# Shaping an antibody Fv against a bacterial cytidine deaminase

The surface covered by this antibody Fv ran along the N-terminal helix of a bacterial cytidine deaminase, into the loop after it and across to nearby loops. A structure prediction model supplied every structure and every effect on binding described here, and nothing was measured.

Target sequence: MNKEWKRLYEEAMSVLNPHDVSNKMWVGSVASAVLTKKGNIYKGICIDTDGSIGMCAERNALSTMLTYGESEITKVVSVYKDGNIIPSCGICREFMMHLGGDVENIEILLDKEGRTTRLIDLMPEYPRHK

Starting Fv: VH: DVQLQESGPSLVKPSQTLSLTCSVTGDPINGYEWSWIRKFPGNRLEYMGYVFGTGTTSYNPSLKSRISITRDTSKNQYYLDLNSVTTEDTATYYCANHLLTYWGQGTLVTVSA VL: DIVLTQSPATLSVTPGNSVSLSCRASQSDDIAIHWYQQKSHESPRLLIKFDSELVSGIPSRFSGSGSGTDFTLSINSVETEDFGMYFCQQNDEDQRTFGGGTKLEIK

Co-folded model of the target and the binder:
Amino acid sequence: MNKEWKRLYEEAMSVLNPHDVSNKMWVGSVASAVLTKKGNIYKGICIDTDGSIGMCAERNALSTMLTYGESEITKVVSVYKDGNIIPSCGICREFMMHLGGDVENIEILLDKEGRTTRLIDLMPEYPRHK
Amino acid sequence: DVQLQESGPSLVKPSQTLSLTCSVTGDPINGYEWSWIRKFPGNRLEYMGYVFGTGTTSYNPSLKSRISITRDTSKNQYYLDLNSVTTEDTATYYCANHLLTYWGQGTLVTVSA
Amino acid sequence: DIVLTQSPATLSVTPGNSVSLSCRASQSDDIAIHWYQQKSHESPRLLIKFDSELVSGIPSRFSGSGSGTDFTLSINSVETEDFGMYFCQQNDEDQRTFGGGTKLEIK
């Protein structure tokens, strides 16, 4: 993968630490980093609970980004606890489609070799209206 | 803050196994990569390898026949075993985290008869 | 294998002058260079990551630059606390390597 993707991957890895918070909550099986159009990086970890209340790593990172007033991203990487790259889940894909800017062309890293795809290419038959 | 501390013998005889412990405080070691690096007397640094929090390892090819890096998440420690040492393995050994941003203070290990 | 060659091996400087330390990579394929300082009896300290990103808490007189195979650590107005060893480093999963180091010493 190229240097910019390596940086994003390392930022996600910097917070990837699976552990229990309590007997009802465990965190960090997935970490994610997003690159904004302005060049800033936000990162987040997934949150899991017994009650099906959760937060994906991507939405955690994006919530922080939105809190600081940015709404456009160009790249996203998500890393599983074994160090392997995984694509975002369907909820996170849909969430990203609602961001600002050129959301269809958000790049998603697929593996450590540097394969990428566009967000829209992970959403076949996505409803579009003109 | 994350803190790392090396411990183990300061003197090892040739042909023995060098065994070191890194004790980590401030964060669980269940994630991340946990590294061993050494500095030889001529100020040359060598990256030795890592153990990932899930137990996966990666070793410097020059060492992979002799090295083992393991961890014990219940003790929040990870370990270096270097087999069949020679005087050329005399170095200061460091443990360090991912991206090498937190380092232990280092422990000098001398290999001599 | 990616080999990092640092030059010069030793650099003598009078405090107050500026210096540049060189790190050359054997391969050009989008490698990222990190810079470390190690003073006597201390552990290495990260100064610069990803070629040019200054680490929080590091004085602004330190800067990094370069691309491809040629990378530079610059120190504007060297201070007496800056003397010691400087290493460049690159991360690849099985080929994480350090340069041979540059010793910065008082002239």
């Amino acid at each position: 993968m190229n240097k910019e993707w390596k940086r994003l991957y390392e930022e996600a890895m910097s917070v990837l630490n699976p552990h229990d918070v309590s007997n009802k909550m465990w965190v960090g099986s997935v970490a994610s980093a997003v690159l904004t159009k302005k060049g800033n990086i936000y990162k987040g970890i997934c949150i899991d609970t017994d009650g099906s209340i959760g937060m994906c790593a991507e939405r955690n990172a994006l919530s922080t980004m939105l809190t600081y007033g940015e709404s456009e991203i160009t790249k996203v990487v998500s890393v599983y606890k074994d160090g392997n790259i995984i694509p975002s889940c369907g909820i996170c894909r849909e969430f990203m489609m609602h961001l600002g800017g050129d959301v269809e062309n958000i790049e998603i890293l697929l593996d450590k070799e540097g394969r990428t795809t566009r967000l829209i290419d992970l959403m076949p038959e996505y409803p579009r209206h003109k | 803050d994350v803190q790392l501390q090396e411990s183990g013998p300061s003197l090892v005889k040739p042909s023995q196994t060098l065994s070191l412990t890194c004790s980590v405080t401030g964060d669980p070691i269940n994630g991340y990569e946990w590294s061993w690096i050494r500095k030889f007397p001529g100020n040359r640094l060598e990256y030795m390898g890592y153990v990932f929090g899930t137990g996966t390892t990666s070793y410097n090819p020059s060492l992979k026949s002799r090295i083992s890096i393991t961890r014990d998440t219940s003790k929040n420690q990870y370990y270096l075993d270097l087999n069949s040492v020679t005087t050329e393995d005399t170095a200061t050994y460091y443990c360090a985290n991912h991206l090498l941003t937190y380092w232990g203070q280092g422990t000098l290990v001398t290999v001599s008869a | 294998d990616i080999v990092l060659t640092q030059s010069p091996a030793t650099l003598s400087v009078t405090p107050g002058n500026s210096v540049s330390l060189s790190c050359r990579a054997s391969q050009s394929d989008d490698i990222a260079i990190h810079w470390y300082q190690q003073k006597s009896h201390e552990s290495p300290r990260l100064l610069i990551k990803f070629d040019s990103e200054l680490v929080s808490g590091i004085p602004s007189r330190f800067s990094g630059s370069g691309s491809g195979t040629d990378f530079t650590l610059s120190i504007n107005s060297v201070e007496t606390e800056d003397f010691g060893m400087y290493f460049c480093q690159q991360n690849d999963e099985d080929q994480r390597t350090f340069g041979g180091g540059t010793k910065l010493e008082i002239k």

Binder residues are marked HC (heavy chain) or LC (light chain), and unmarked residues belong to the target. Numbering is sequential along each chain. Each trial mutated the current lead, initially the starting Fv, and was compared with it.

## CDR-H1 and the light-chain contacts

Trial 1, HC D27T + LC F50L, seemed to hurt predicted binding badly. HC D27 in CDR-H1 had hydrogen-bonded to N17, while the LC F50 ring in CDR-L2 had rested against K6, R7 and E10 on the helix. Leucine offers those long side chains less flat surface, but the variant could not be placed reliably, and either mutation could have been responsible.

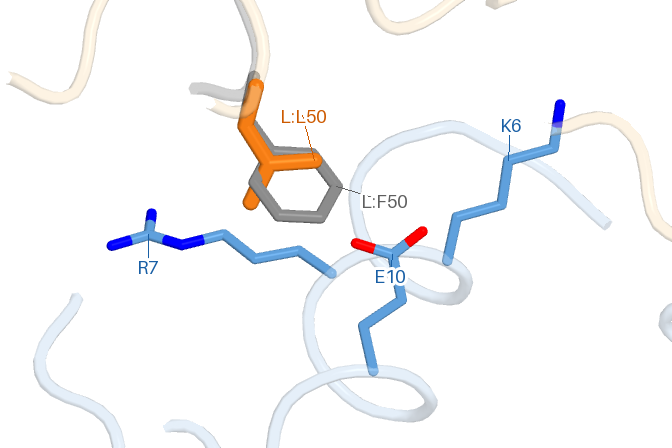
LC F50L is shown beside K6, R7 and E10, with the old side chain gray, the new one orange and the target's residues blue. These views use one predicted model apiece and draw its polar contacts as dashes; the text counts only contacts that most of the models share.

In trial 2, adding HC P28T + HC Y32M + LC D30Y was expected to make binding much weaker. HC P28 had made a backbone hydrogen bond to N17, HC Y32 had lain along S14 through N17, and LC D30 had touched N2 and K3. No dependable complex emerged. Losing the broad tyrosine ring was one plausible cause among the three.

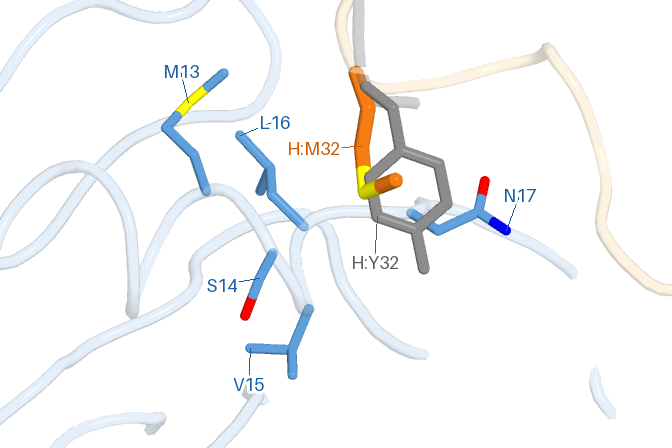
HC Y32M is shown near M13 through N17, with the variant laid onto the earlier design's pose.

The trial 3 variant, HC G31Y + HC L99F, performed far worse than the current lead in the prediction. The HC G31 backbone had bonded to N17, and HC L99 in CDR-H3 had only grazed E10. Both mutations added bulk and may have crowded the interface, although the binding mode was too uncertain to tell.

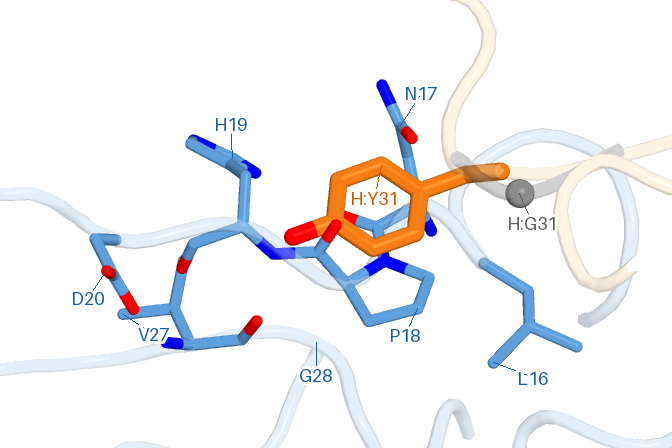
HC G31Y is shown near L16 through D20, with the variant laid onto the earlier design's pose.

Trial 4, HC P28L + HC Y50F, seemed to help predicted binding and became the current lead. HC L28 kept the backbone bond to N17 and also reached H19, whose ring can accommodate a nonpolar neighbour. HC position 50 made no lasting contact with either side chain. Elsewhere, LC E53 no longer sat near the like-charged E11. The added packing offered a reasonable explanation, though the mutations were not separated.

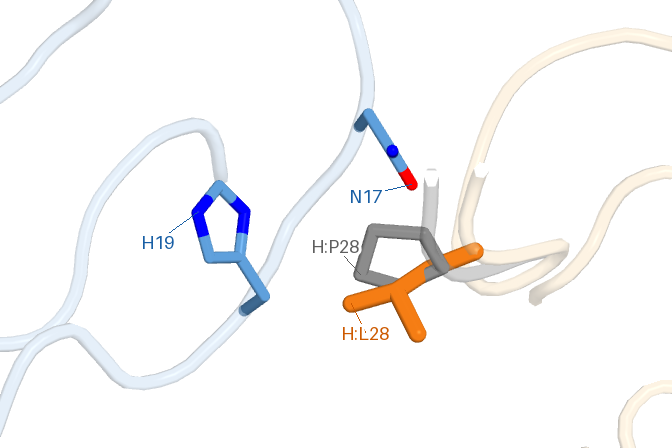
HC P28L is shown beside N17 and H19.

Adding HC N30D + LC E53D in trial 5 was predicted to weaken binding. HC N30 had lain against P18 and bonded to its backbone, whereas aspartate scarcely reached it. The backbone bonds from HC positions 30 and 31 to N17 disappeared too. Unlike asparagine, aspartate cannot donate a side-chain hydrogen bond, which may explain the loosening. The shorter LC D53 kept the salt bridge to R7 but lost its packing there.

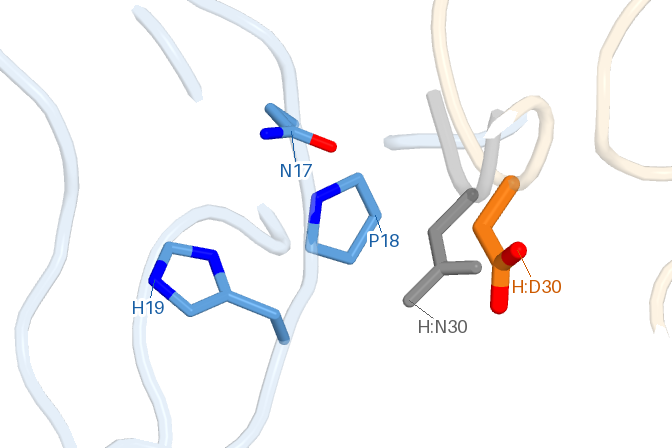
HC N30D is shown beside N17, P18 and H19.

In trial 6, the HC Y32H + LC A32Q + LC E93H variant scored far below the current lead in modelled binding. It shrank the ring lying along S14 through N17, lengthened the small side chain against K3, and removed an acid at the fringe of K112. With no trustworthy arrangement of the complex, the loss could not be assigned to one site.

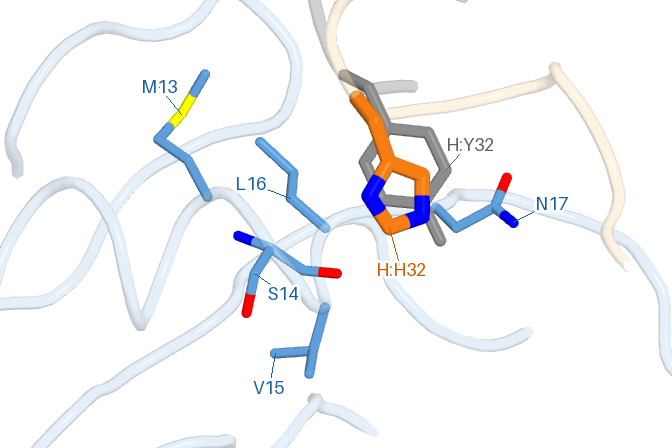
HC Y32H is shown near M13 through N17.

## CDR-H2 and the surrounding loops

Trial 7, HC F52L alone, appeared to improve predicted binding and was carried forward. The phenylalanine in CDR-H2 had touched M13, D82 and G83, while leucine retained only D82. However, HC H98 in CDR-H3 gained hydrogen bonds to the side chain and backbone of E10 and settled against S14. The smaller residue probably let the neighbouring loop sit better on the helix, so the benefit of a mutation could lie away from its own site.

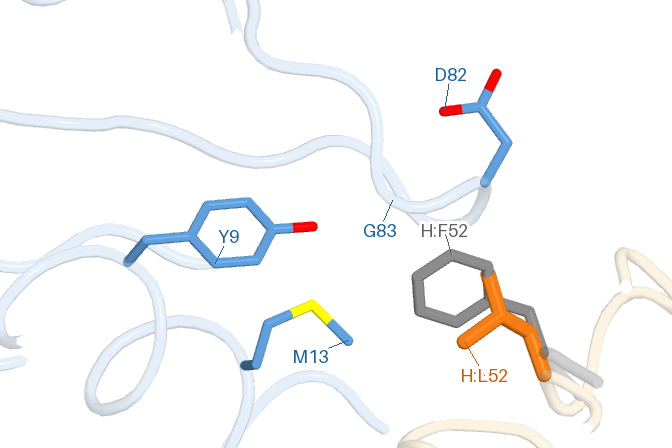
HC F52L is shown with Y9, M13, D82 and G83.

In trial 8, adding HC N30I + HC G31S + HC L52D was expected to weaken binding sharply. These mutations removed the amide bonded to P18, gave a side chain to the glycine beside N17, and put an acid where leucine had met D82. Charge repulsion or a disturbed CDR-H1 could each account for the result, but the model found no convincing placement to distinguish them.

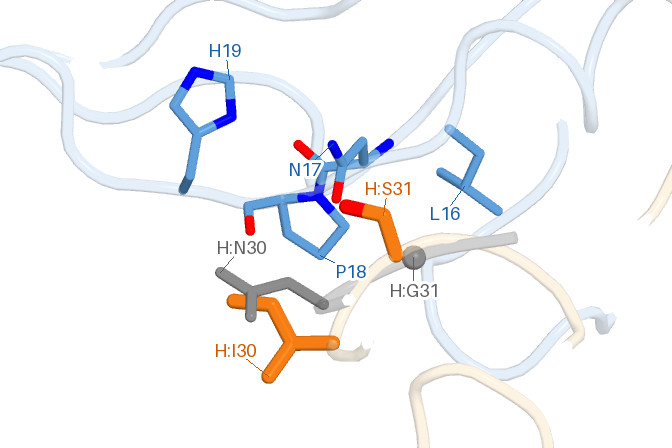
HC N30I + HC G31S is shown near L16 through H19, with the variant laid onto the earlier design's pose.

The trial 9 variant, HC L28G, performed worse than the current lead in the prediction. Glycine gave up the H19 contact, and the HC D27 bond to N17 and HC L99 packing against E10 also vanished. This single mutation suggested that a substantial side chain helped here, through packing or by restraining a loop that glycine left flexible.

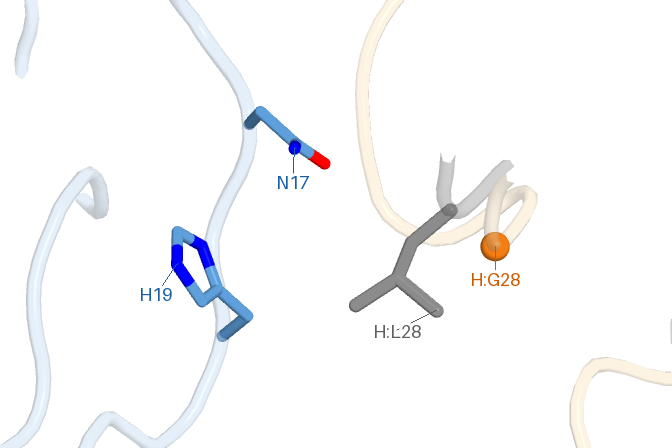
HC L28G is shown beside N17 and H19.

Trial 10, LC D51S + LC N91Q, seemed to damage predicted binding severely. LC D51 had formed a salt bridge with K3, which neutral serine could not reproduce, while LC N91 in CDR-L3 had only brushed K6. The missing charge was the likelier cause, but it was not tested alone, and the variant's position on the target was unresolved.

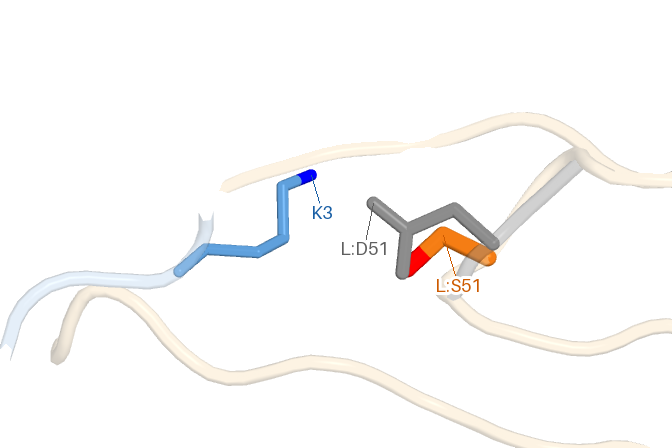
LC D51S is shown beside K3.

## The helix face and the K81 loop

Adding HC W34I + LC A32V in trial 11 was predicted to tighten binding, and the variant became the current lead. LC V32 in CDR-L1 touched both K3 and K6, where alanine had reached only K3. A small branched group suits the hydrocarbon stems of lysines. HC position 34 had no stable target contact before or after, yet the heavy-chain contacts shifted. HC Y32 gained P18 and a hydrogen bond to the K81 backbone, and HC L52 reached M13. Meanwhile HC D27, HC L28 and HC N30 lost their respective links to N17, H19 and the P18 backbone. Either mutation might have driven this exchange.

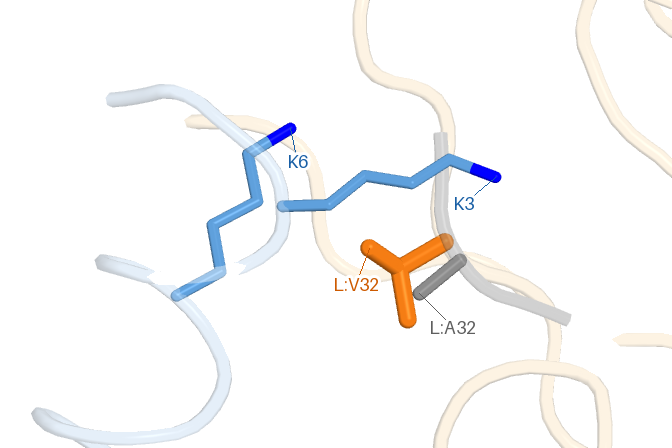
LC A32V is shown beside K3 and K6.

In trial 12, the HC Y32V + HC L52H + LC D51H variant fell far short of the current lead in computed binding. Valine lacked the reach and hydroxyl of the tyrosine spanning L16 through P18 and K81. Histidines replaced both the nonpolar contact with M13 and D82 and the acid paired with K3. No reliable complex was obtained, and any of these losses might have sufficed.

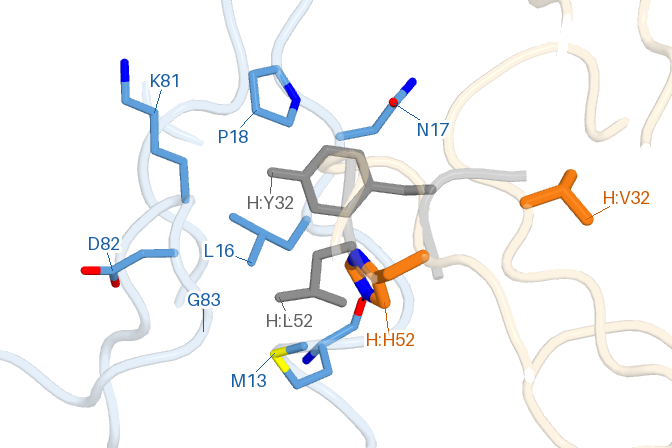
HC L52H + HC Y32V is shown with M13, L16 through P18, and K81 through G83.

Trial 13, HC I29R + HC T54S + LC N91H, seemed to help predicted binding, and all three mutations were kept. HC S54 hydrogen-bonded to the K81 backbone where threonine had simply leaned on that residue, and HC T56 gained a bond to the D82 backbone. LC H91 lay against E10 and bonded to it, which asparagine had not done. HC R29, like the isoleucine before it, hardly met the target. LC K49 regained its starting salt bridge with E11, although HC E33 came close to the like-charged E10. The new polar contacts plausibly outweighed that repulsion, but no mutation could be credited alone.

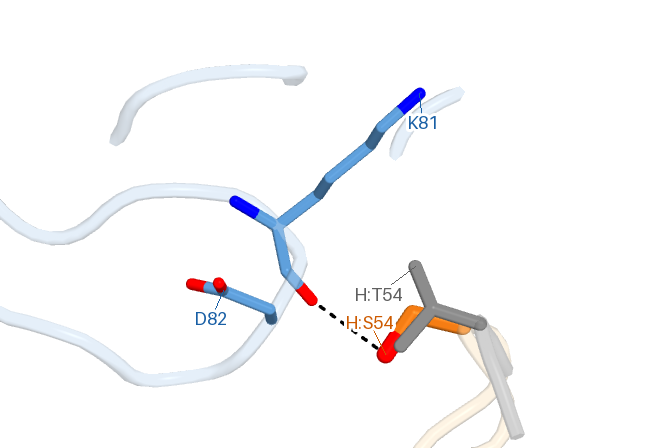
HC T54S is shown beside K81 and D82.

## The light-chain edge near M1 and K112

Adding LC S52T + LC E93V in trial 14 was expected to leave binding about the same, so the current lead stayed. LC position 52 remained out of steady contact, and LC V93 touched M1 and K112 as glutamate had. The HC H98 bond to the E10 backbone and the LC K49 salt bridge with E11 were lost without an evident net cost.

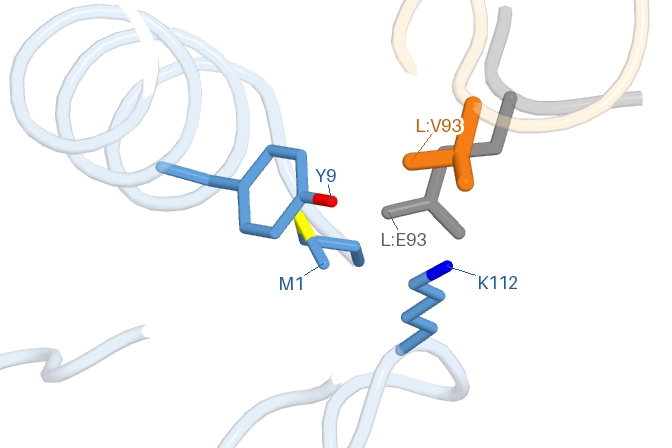
LC E93V is shown with M1, Y9 and K112.

The trial 15 variant, LC E93V alone, performed on par with the current lead in the prediction and was not adopted. Valine touched Y9 as well as M1 and K112, and HC T56 packed against D82, but the same interactions with E10 and E11 disappeared. Gains and losses may have cancelled, and the acid at LC position 93 appeared dispensable.

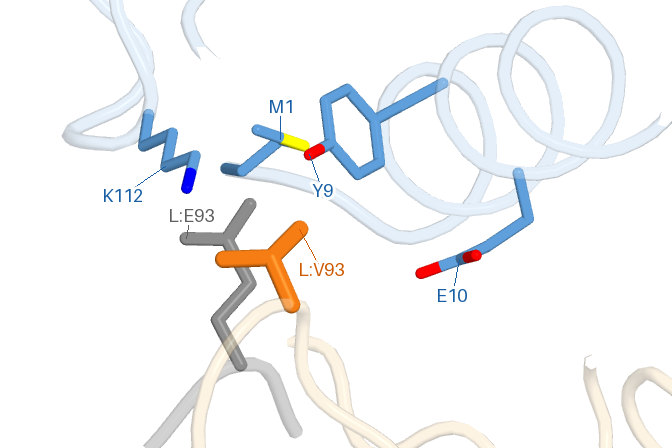
LC E93V is shown with M1, Y9, E10 and K112.

## What the target wants from a binder

The best design came from trial 13 and carried HC P28L + I29R + W34I + Y50F + F52L + T54S and LC A32V + N91H. Its interface was modelled with confidence, and its predicted binding was far better than that of the starting Fv.

Final Fv: VH: DVQLQESGPSLVKPSQTLSLTCSVTGDLRNGYEISWIRKFPGNRLEYMGFVLGSGTTSYNPSLKSRISITRDTSKNQYYLDLNSVTTEDTATYYCANHLLTYWGQGTLVTVSA VL: DIVLTQSPATLSVTPGNSVSLSCRASQSDDIVIHWYQQKSHESPRLLIKFDSELVSGIPSRFSGSGSGTDFTLSINSVETEDFGMYFCQQHDEDQRTFGGGTKLEIK

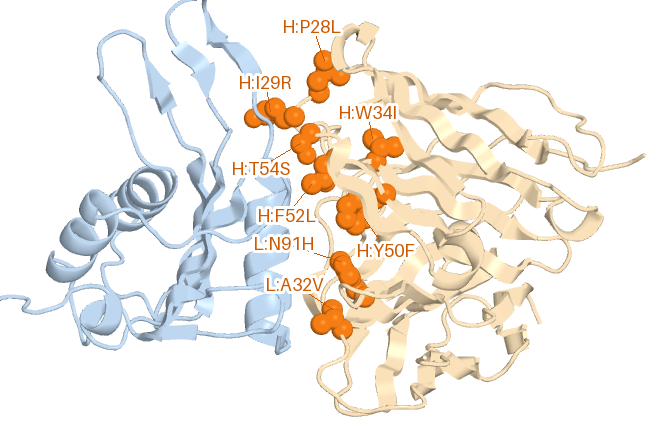
The whole final complex is shown with the target pale blue, the binder pale orange and the side chains that differ from the start as orange spheres.

Along the helix, the predictions favored complementary charges: LC D51 for K3, LC D92 for K6, LC E53 for R7 and LC K49 for E11. Nonpolar packing accompanied them, with LC V32 against K3 and K6 and the LC F50 ring against R7 and E10. The acid E10 was met by hydrogen-bonding histidines at HC H98 and LC H91.

Across the loops, the favored design used HC Y32 to span L16 through P18 and reach K81, with small hydroxyl residues at HC S54 and HC T56 bonding to the K81 and D82 backbone. The clearest preferences, each isolated by a single mutation, were leucine over phenylalanine at HC position 52, beside M13 and D82, and leucine over glycine at HC position 28.

The predictions argued against replacing HC Y32, HC G31, HC N30 or LC D51, and against an acid or histidine at HC position 52. Those warnings all came from combined mutations, so they marked likely risks without establishing the cost of any one change.